# Minibinder variants against an Achromobacter RNA-binding protein

The binder covered a surface of β-strands, bordered by loops and a helix, on its target, an RNA-binding protein from Achromobacter. This surface combined hydrophobic side chains with polar and charged ones, and the 92-residue minibinder met it mainly through its fourth helix.

Target sequence: MAALLINQVEDTTSDEEVRAFLVKYGFPAPDGVKRVPSEGDRPAVLVTFDGVTEPELQALLPRIHQMFWKNHTISALVMRAPIE

Starting binder: SRRELEEALRRLEELERKVKEMVRTGKVGEEFKRAVKEMIELGRVVLGEMGEPAYEELRRLAAEPTRRNAKIVKDYLDLFINLAILVLLAMN

Co-folded model of the target and the binder:
Amino acid sequence: MAALLINQVEDTTSDEEVRAFLVKYGFPAPDGVKRVPSEGDRPAVLVTFDGVTEPELQALLPRIHQMFWKNHTISALVMRAPIE
Amino acid sequence: SRRELEEALRRLEELERKVKEMVRTGKVGEEFKRAVKEMIELGRVVLGEMGEPAYEELRRLAAEPTRRNAKIVKDYLDLFINLAILVLLAMN
């Protein structure tokens, strides 16, 4: 399962807003959105995609990496989703 | 191992504080380059080979030790820290 870790997403930004943003910029519809349990000034979301490969997600990354969105320049990293 | 990830997390947090100070002061030079080198080594503990695209970018950023590039490196440190936290939680 491929995932996208996105920093600088304020806690007040809804899961629906994250999903809509990614779809607008050409990502497949996310299958999951959750907050990273991190305190302080590192608000972030982990977005998961069923049936999307890590190379496919890596190819899409430049569409949003270092983009200004909702008052922040966001950064993103492609990863394998951690299994709980 | 869990112990290795916990140590990597602590060291990444220390590097984040150092790079944040470099961004604040504008003093971005050889210490910044050393911080990025250490960051990549710690990234291999957390991300392994999957992080290679990020390591390549980090090396490029360190080659031009500017305040702008230090801001971008700080963003990557935040990503690595958040990732380490997620991986440690998954090990529970």
């Amino acid at each position: 399962m491929a995932a996208l870790l996105i920093n600088q997403v304020e806690d007040t930004t809804s899961d629906e807003e994250v999903r809509a943003f990614l779809v607008k910029y050409g990502f497949p519809a996310p299958d999951g959105v959750k907050r990273v349990p991190s305190e302080g000034d590192r608000p972030a979301v982990l977005v998961t995609f069923d049936g999307v490969t890590e190379p496919e997600l890596q190819a899409l990354l430049p569409r949003i990496h270092q983009m200004f969105w909702k008052n922040h320049t966001i950064s993103a990293l492609v990863m394998r989703a951690p299994i709980e | 191992s869990r112990r290795e990830l916990e140590e990597a997390l602590r060291r990444l947090e220390e590097l984040e504080r150092k790079v944040k100070e470099m961004v604040r002061t504008g003093k971005v030079g050889e210490e910044f380059k050393r911080a990025v080198k250490e960051m990549i080594e710690l990234g291999r503990v957390v991300l392994g080979e999957m992080g290679e695209p990020a390591y390549e970018e980090l090396r490029r950023l360190a080659a031009e030790p500017t305040r702008r590039n230090a801001k971008i490196v700080k963003d990557y440190l935040d990503l690595f820290i958040n990732l380490a936290i997620l991986v440690l939680l998954a090990m529970n």

All structures were computed, and the effect of each substitution was inferred from a model's assessment of the interface rather than measured. Each variant changed one binder residue in the best design so far.

## 1. Phe80→Tyr

Binder Phe80, in helix 4, rested against target Leu77. For binding, tyrosine was predicted to be detrimental, and it was not kept. The new ring still met target Leu77, so the contacts did not explain the loss, although a hydroxyl may be costly in hydrophobic surroundings.

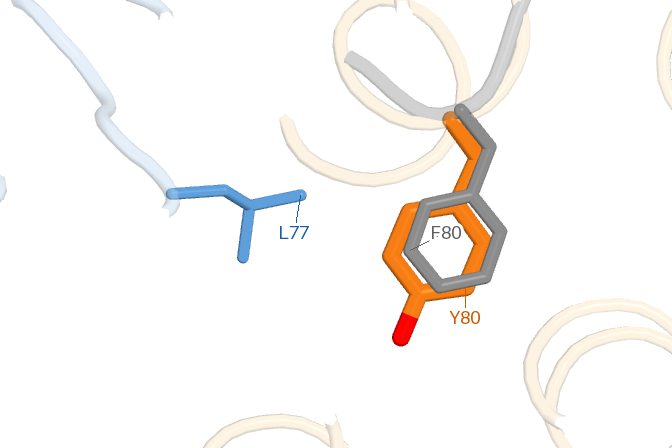
Phe80→Tyr, with the old side chain in gray, the new one in orange and target Leu77 in blue. In every panel, a dashed line is a polar contact in that particular model; the description keeps to bonds found in a majority of the models.

## 2. Asp78→Thr

Binder Asp78, in helix 4, lay against target Arg42. With threonine in place, the binder was predicted to fall far short of the best design so far, so aspartate stayed. The variant could not be placed reliably on the target. Losing a negative charge beside arginine, or putting a β-branched residue into a helix, may have been responsible.

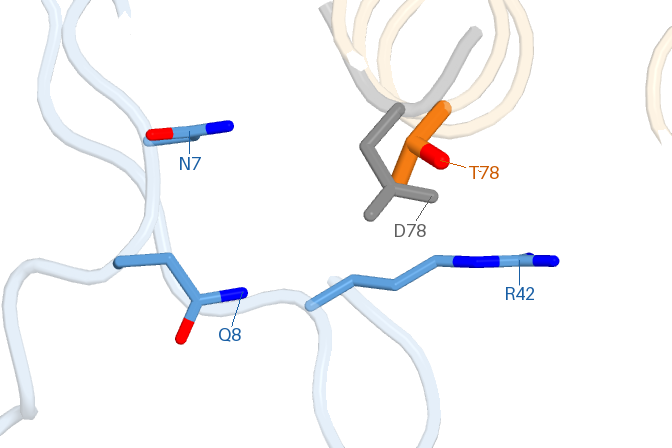
Asp78→Thr, with target Asn7, Gln8 and Arg42.

## 3. Met50→Ser

Binder Met50, in helix 3, touched target Glu54, Met79 and Arg80. For the serine variant, predicted binding strength grew, and the substitution was carried forward. Ser50 hydrogen-bonded to target Glu54, while binder Ile72 lost contact with target Gln66. A small hydrogen-bond donor probably suited the acidic neighbor better than a long nonpolar chain.

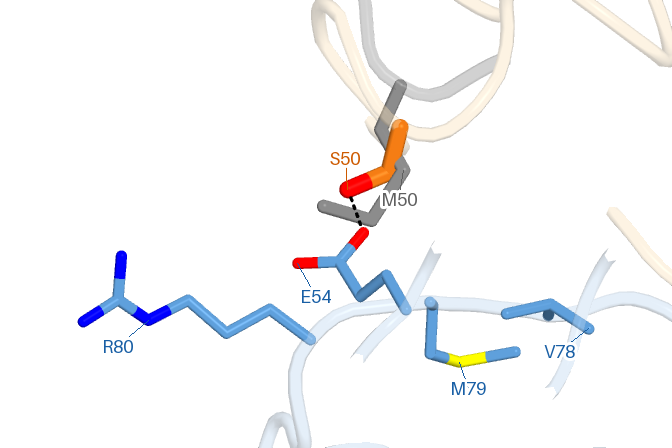
Met50→Ser, with target Glu54, Val78, Met79 and Arg80.

## 4. Tyr76→His

Binder Tyr76, in helix 4, only grazed target His65 at this stage. Histidine was unfavorable for modelled binding and was dropped. It lightly touched target His65 and Gln66, and contacts appeared elsewhere, including a hydrogen bond from binder Glu57 to target His65. These gains left the decline unexplained.

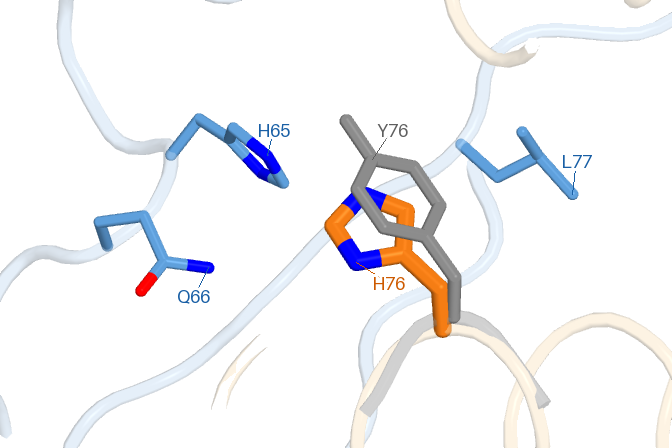
Tyr76→His, with target His65, Gln66 and Leu77.

## 5. Leu9→Lys

Binder Leu9, in helix 1, had no consistent contact with the target. With lysine there, the binder was predicted to outbind the best design so far, and the substitution was kept. Lys9 only just reached target Glu39, but opposite charges attract at a distance, which may explain the gain.

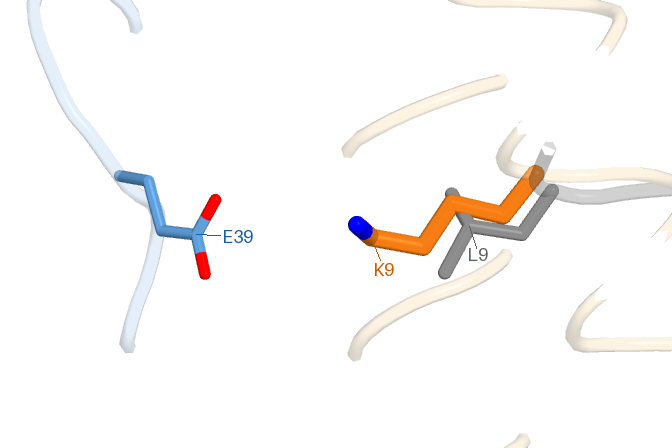
Leu9→Lys, with target Glu39.

## 6. Glu16→Ala

Binder Glu16, in helix 1, formed a salt bridge with target Arg42. For the alanine variant, computed binding strength stayed about level, and glutamate was retained. Ala16 merely brushed the arginine, while binder Leu83 gained contact with target Pro82. The bridge may have contributed little, or the new packing offset its loss.

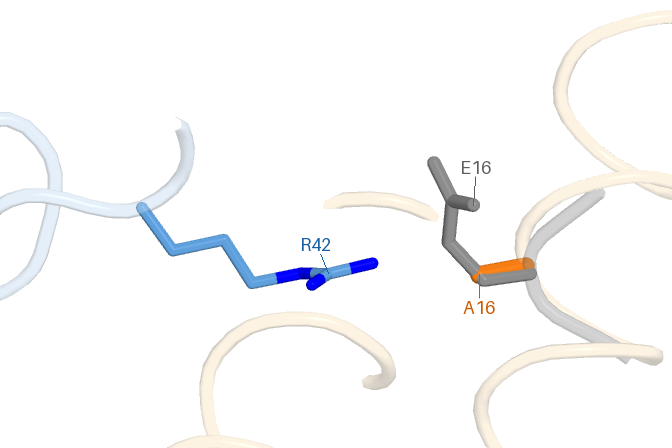
Glu16→Ala, with target Arg42.

## 7. Leu77→Ala

The binder's own Leu77, in helix 4, made no lasting target contact. For predicted binding, alanine was beneficial, and it was carried forward. Ala77 also stayed clear of the target, but binder Lys9 gained a salt bridge with target Glu39, and binder Leu47 and Ile72 met target Met79 and Gln66, respectively. The smaller side chain perhaps let the helices settle differently.

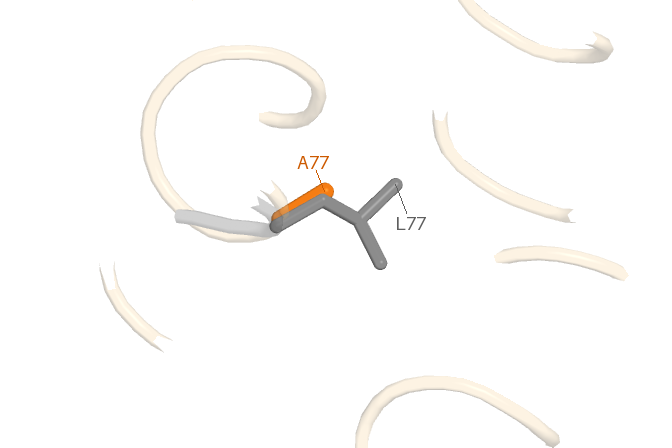
Leu77→Ala in the binder, with no target residue near enough to draw.

## 8. Ala54→Leu

Binder Ala54, in helix 3, lightly touched target Leu77. With leucine in place, the binder was expected to underperform the best design so far by a wide margin, so alanine stayed. The contact remained marginal, while binder Leu47 lost target Leu77 and Met79, and binder Glu16 lost its salt bridge. The extra bulk probably displaced neighboring packing.

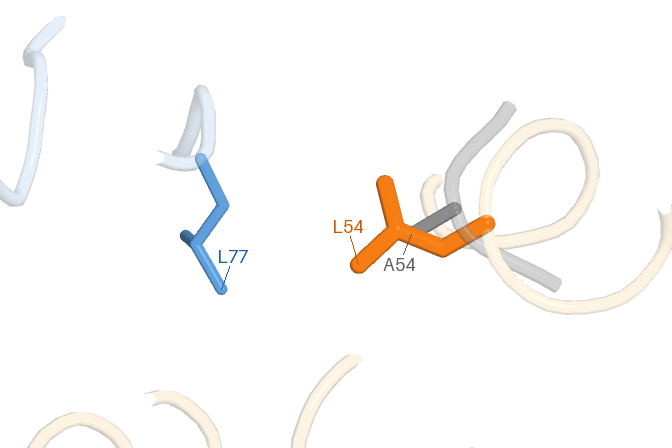
Ala54→Leu, with target Leu77.

## 9. Glu57→Tyr

Binder Glu57, in helix 3, had no regular partner on the target. For the tyrosine variant, predicted binding strength shrank sharply, and it was discarded. Tyr57 skimmed target His65, and binder Ile72 lost target Gln66. These small changes did not readily account for so large a drop.

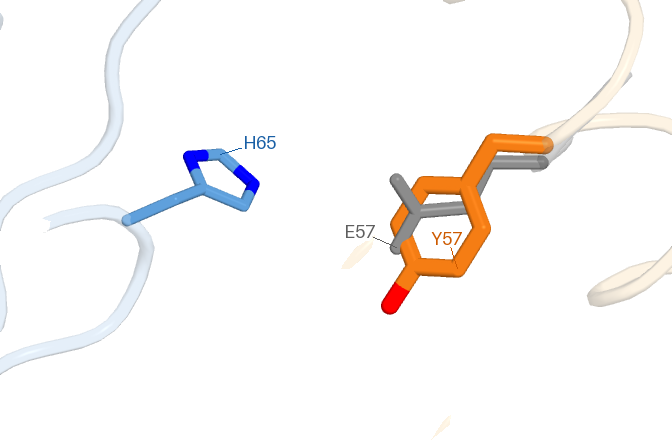
Glu57→Tyr, with target His65.

## 10. Ala8→Val

Binder Ala8, in helix 1, lay outside the interface. As far as modelled binding went, valine was roughly neutral, and it was not adopted. Val8 likewise found no stable target contact, which probably explained the tolerance.

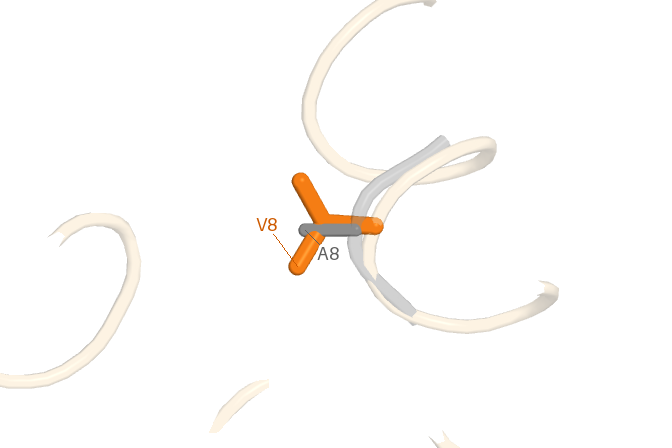
Ala8→Val, with no target residue near enough to draw.

## 11. Leu47→Pro

Binder Leu47, in helix 2, nestled against target Leu77 and Met79. With proline there, predicted binding fell below that of the best design so far, and leucine stayed. Both contacts vanished, as did the hydrogen bond from binder Ser50. New contacts, including a backbone hydrogen bond between binder Gly48 and target Arg80, apparently could not compensate. Proline may also have distorted the helix.

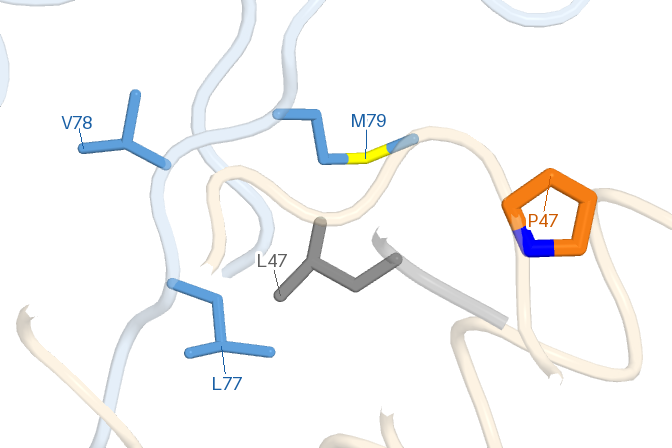
Leu47→Pro, with target Leu77, Val78 and Met79.

## 12. Ile85→Arg

Binder Ile85, in helix 4, leaned on target loop residues Pro37 and Glu39. For the arginine variant, computed binding strength fell steeply, and it was set aside. Arg85 formed a salt bridge with target Glu39 but lost the proline contact. Nonpolar packing seemed to matter more here than another charge pair.

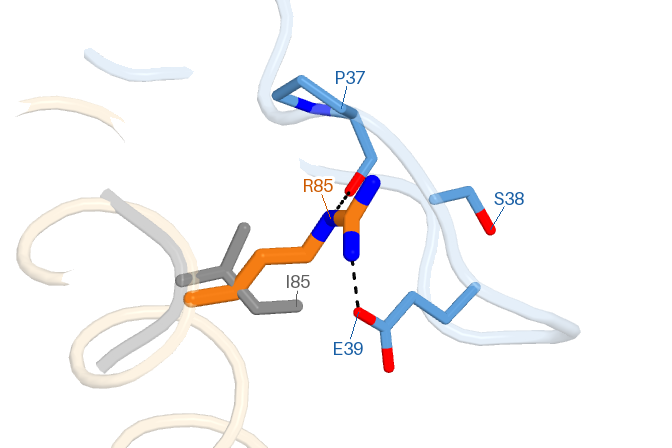
Ile85→Arg, with target Pro37, Ser38 and Glu39.

## 13. Leu79→Tyr

Binder Leu79, in helix 4, sat among target strand residues Leu5, Asn7, Ser75, Ala76 and Leu77. Tyrosine was highly detrimental to predicted binding and was not kept. Tyr79 lost target Ser75, and binder Leu47, Ser50 and Ile72 also lost contacts, despite gains farther along helix 4. The ring was probably too bulky for this site.

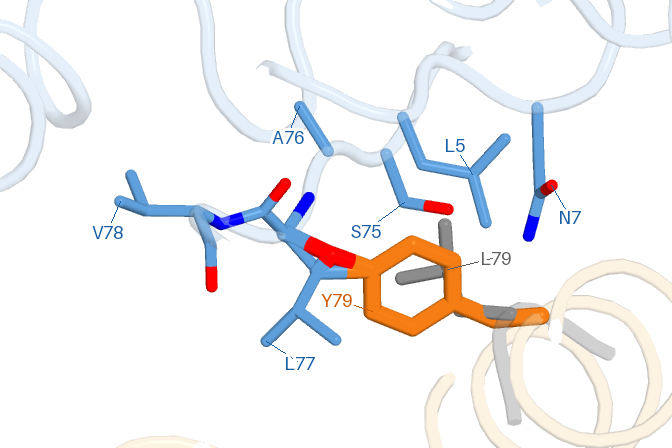
Leu79→Tyr, with target Leu5, Asn7, Ser75, Ala76 and Leu77.

## 14. Leu79→Phe

The same binder leucine, seated on the target strands, was replaced by phenylalanine. This variant was predicted to bind far more weakly than the best design so far, so leucine again stayed. Phe79 kept the leucine's partners, but binder Leu47 lost its packing and Ser50 its hydrogen bond. This suggested that ring size and shape, more than tyrosine's hydroxyl, were the problem.

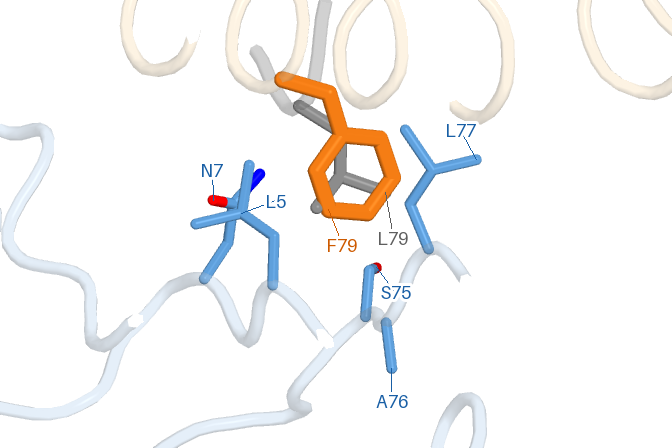
Leu79→Phe, with target Leu5, Asn7, Ser75, Ala76 and Leu77.

## 15. Leu83→Phe

Binder Leu83, in helix 4, contacted target Met79. For the phenylalanine variant, modelled binding weakened, and leucine was retained. Phe83 reached target Met79 and Pro82, and binder Asn82 gained a hydrogen bond to target Ser38. The contacts offered no clear reason for the loss.

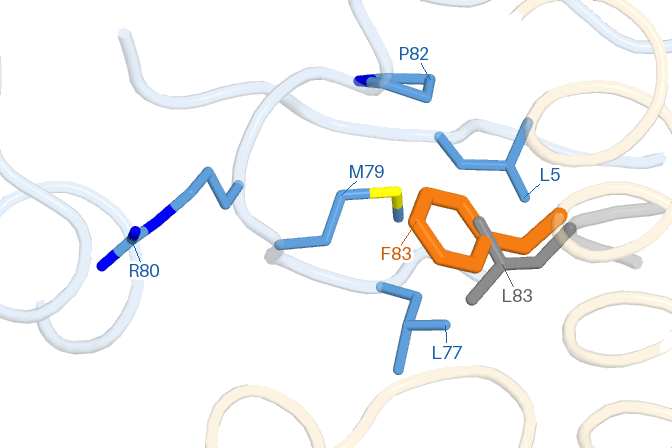
Leu83→Phe, with target Leu5, Leu77, Met79, Arg80 and Pro82.

## 16. Lys9→Thr

Binder Lys9, in helix 1, held a salt bridge with target Glu39. Threonine was detrimental to predicted binding, so lysine stayed. Thr9 made no persistent target contact, and binder Ile85 lost target Pro37. Like the original leucine, threonine lacked the reach and positive charge that probably helped here.

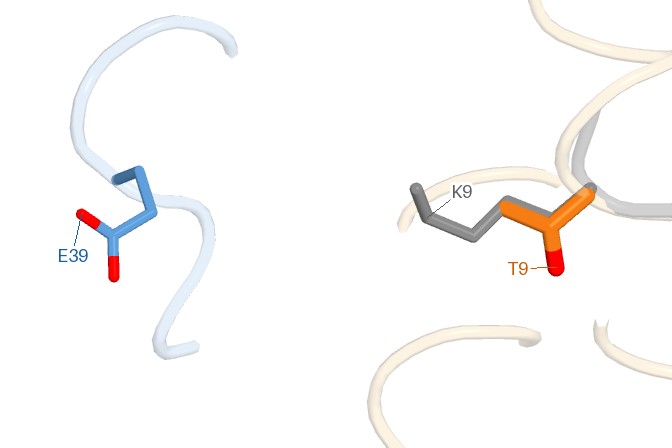
Lys9→Thr, with target Glu39.

## The best design and what the predictions favored

The best design combined Met50→Ser, Leu9→Lys and Leu77→Ala. It was predicted to bind far better than the start, with a confidently modelled interface.

Final binder: SRRELEEAKRRLEELERKVKEMVRTGKVGEEFKRAVKEMIELGRVVLGESGEPAYEELRRLAAEPTRRNAKIVKDYADLFINLAILVLLAMN

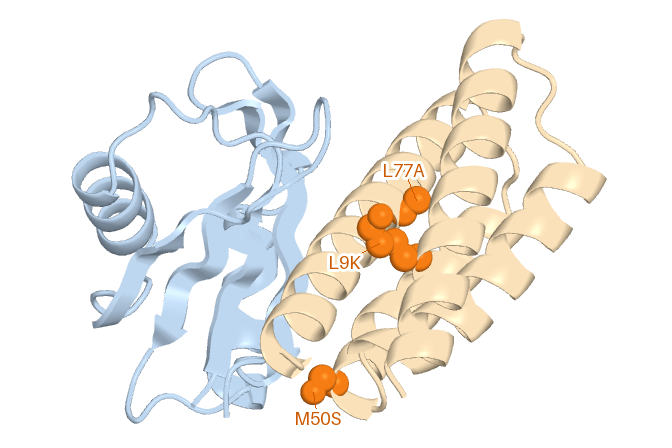
The final complex, with the target in pale blue, the binder in pale orange and side chains that differ from the start as orange spheres.

Binder helix 4 carried most of the interface. The predictions favored aliphatic side chains at binder Leu79, Leu83 and Leu47 against the target strands, and at Ile85 against the adjoining loop. They also favored keeping binder Phe80, Tyr76 and Glu57. Binder Asn82, Leu86 and Leu89 made further contacts but were never varied.

Among polar contacts, the predictions favored an acidic binder Asp78 beside target Arg42, a long, positive binder Lys9 near target Glu39, and a small hydrogen-bonding binder Ser50 at target Glu54. Alanine was preferred to leucine at binder positions 54 and 77. They argued against aromatic rings at binder positions 57, 79 and 83, proline at 47 and arginine at 85, even where these added contacts.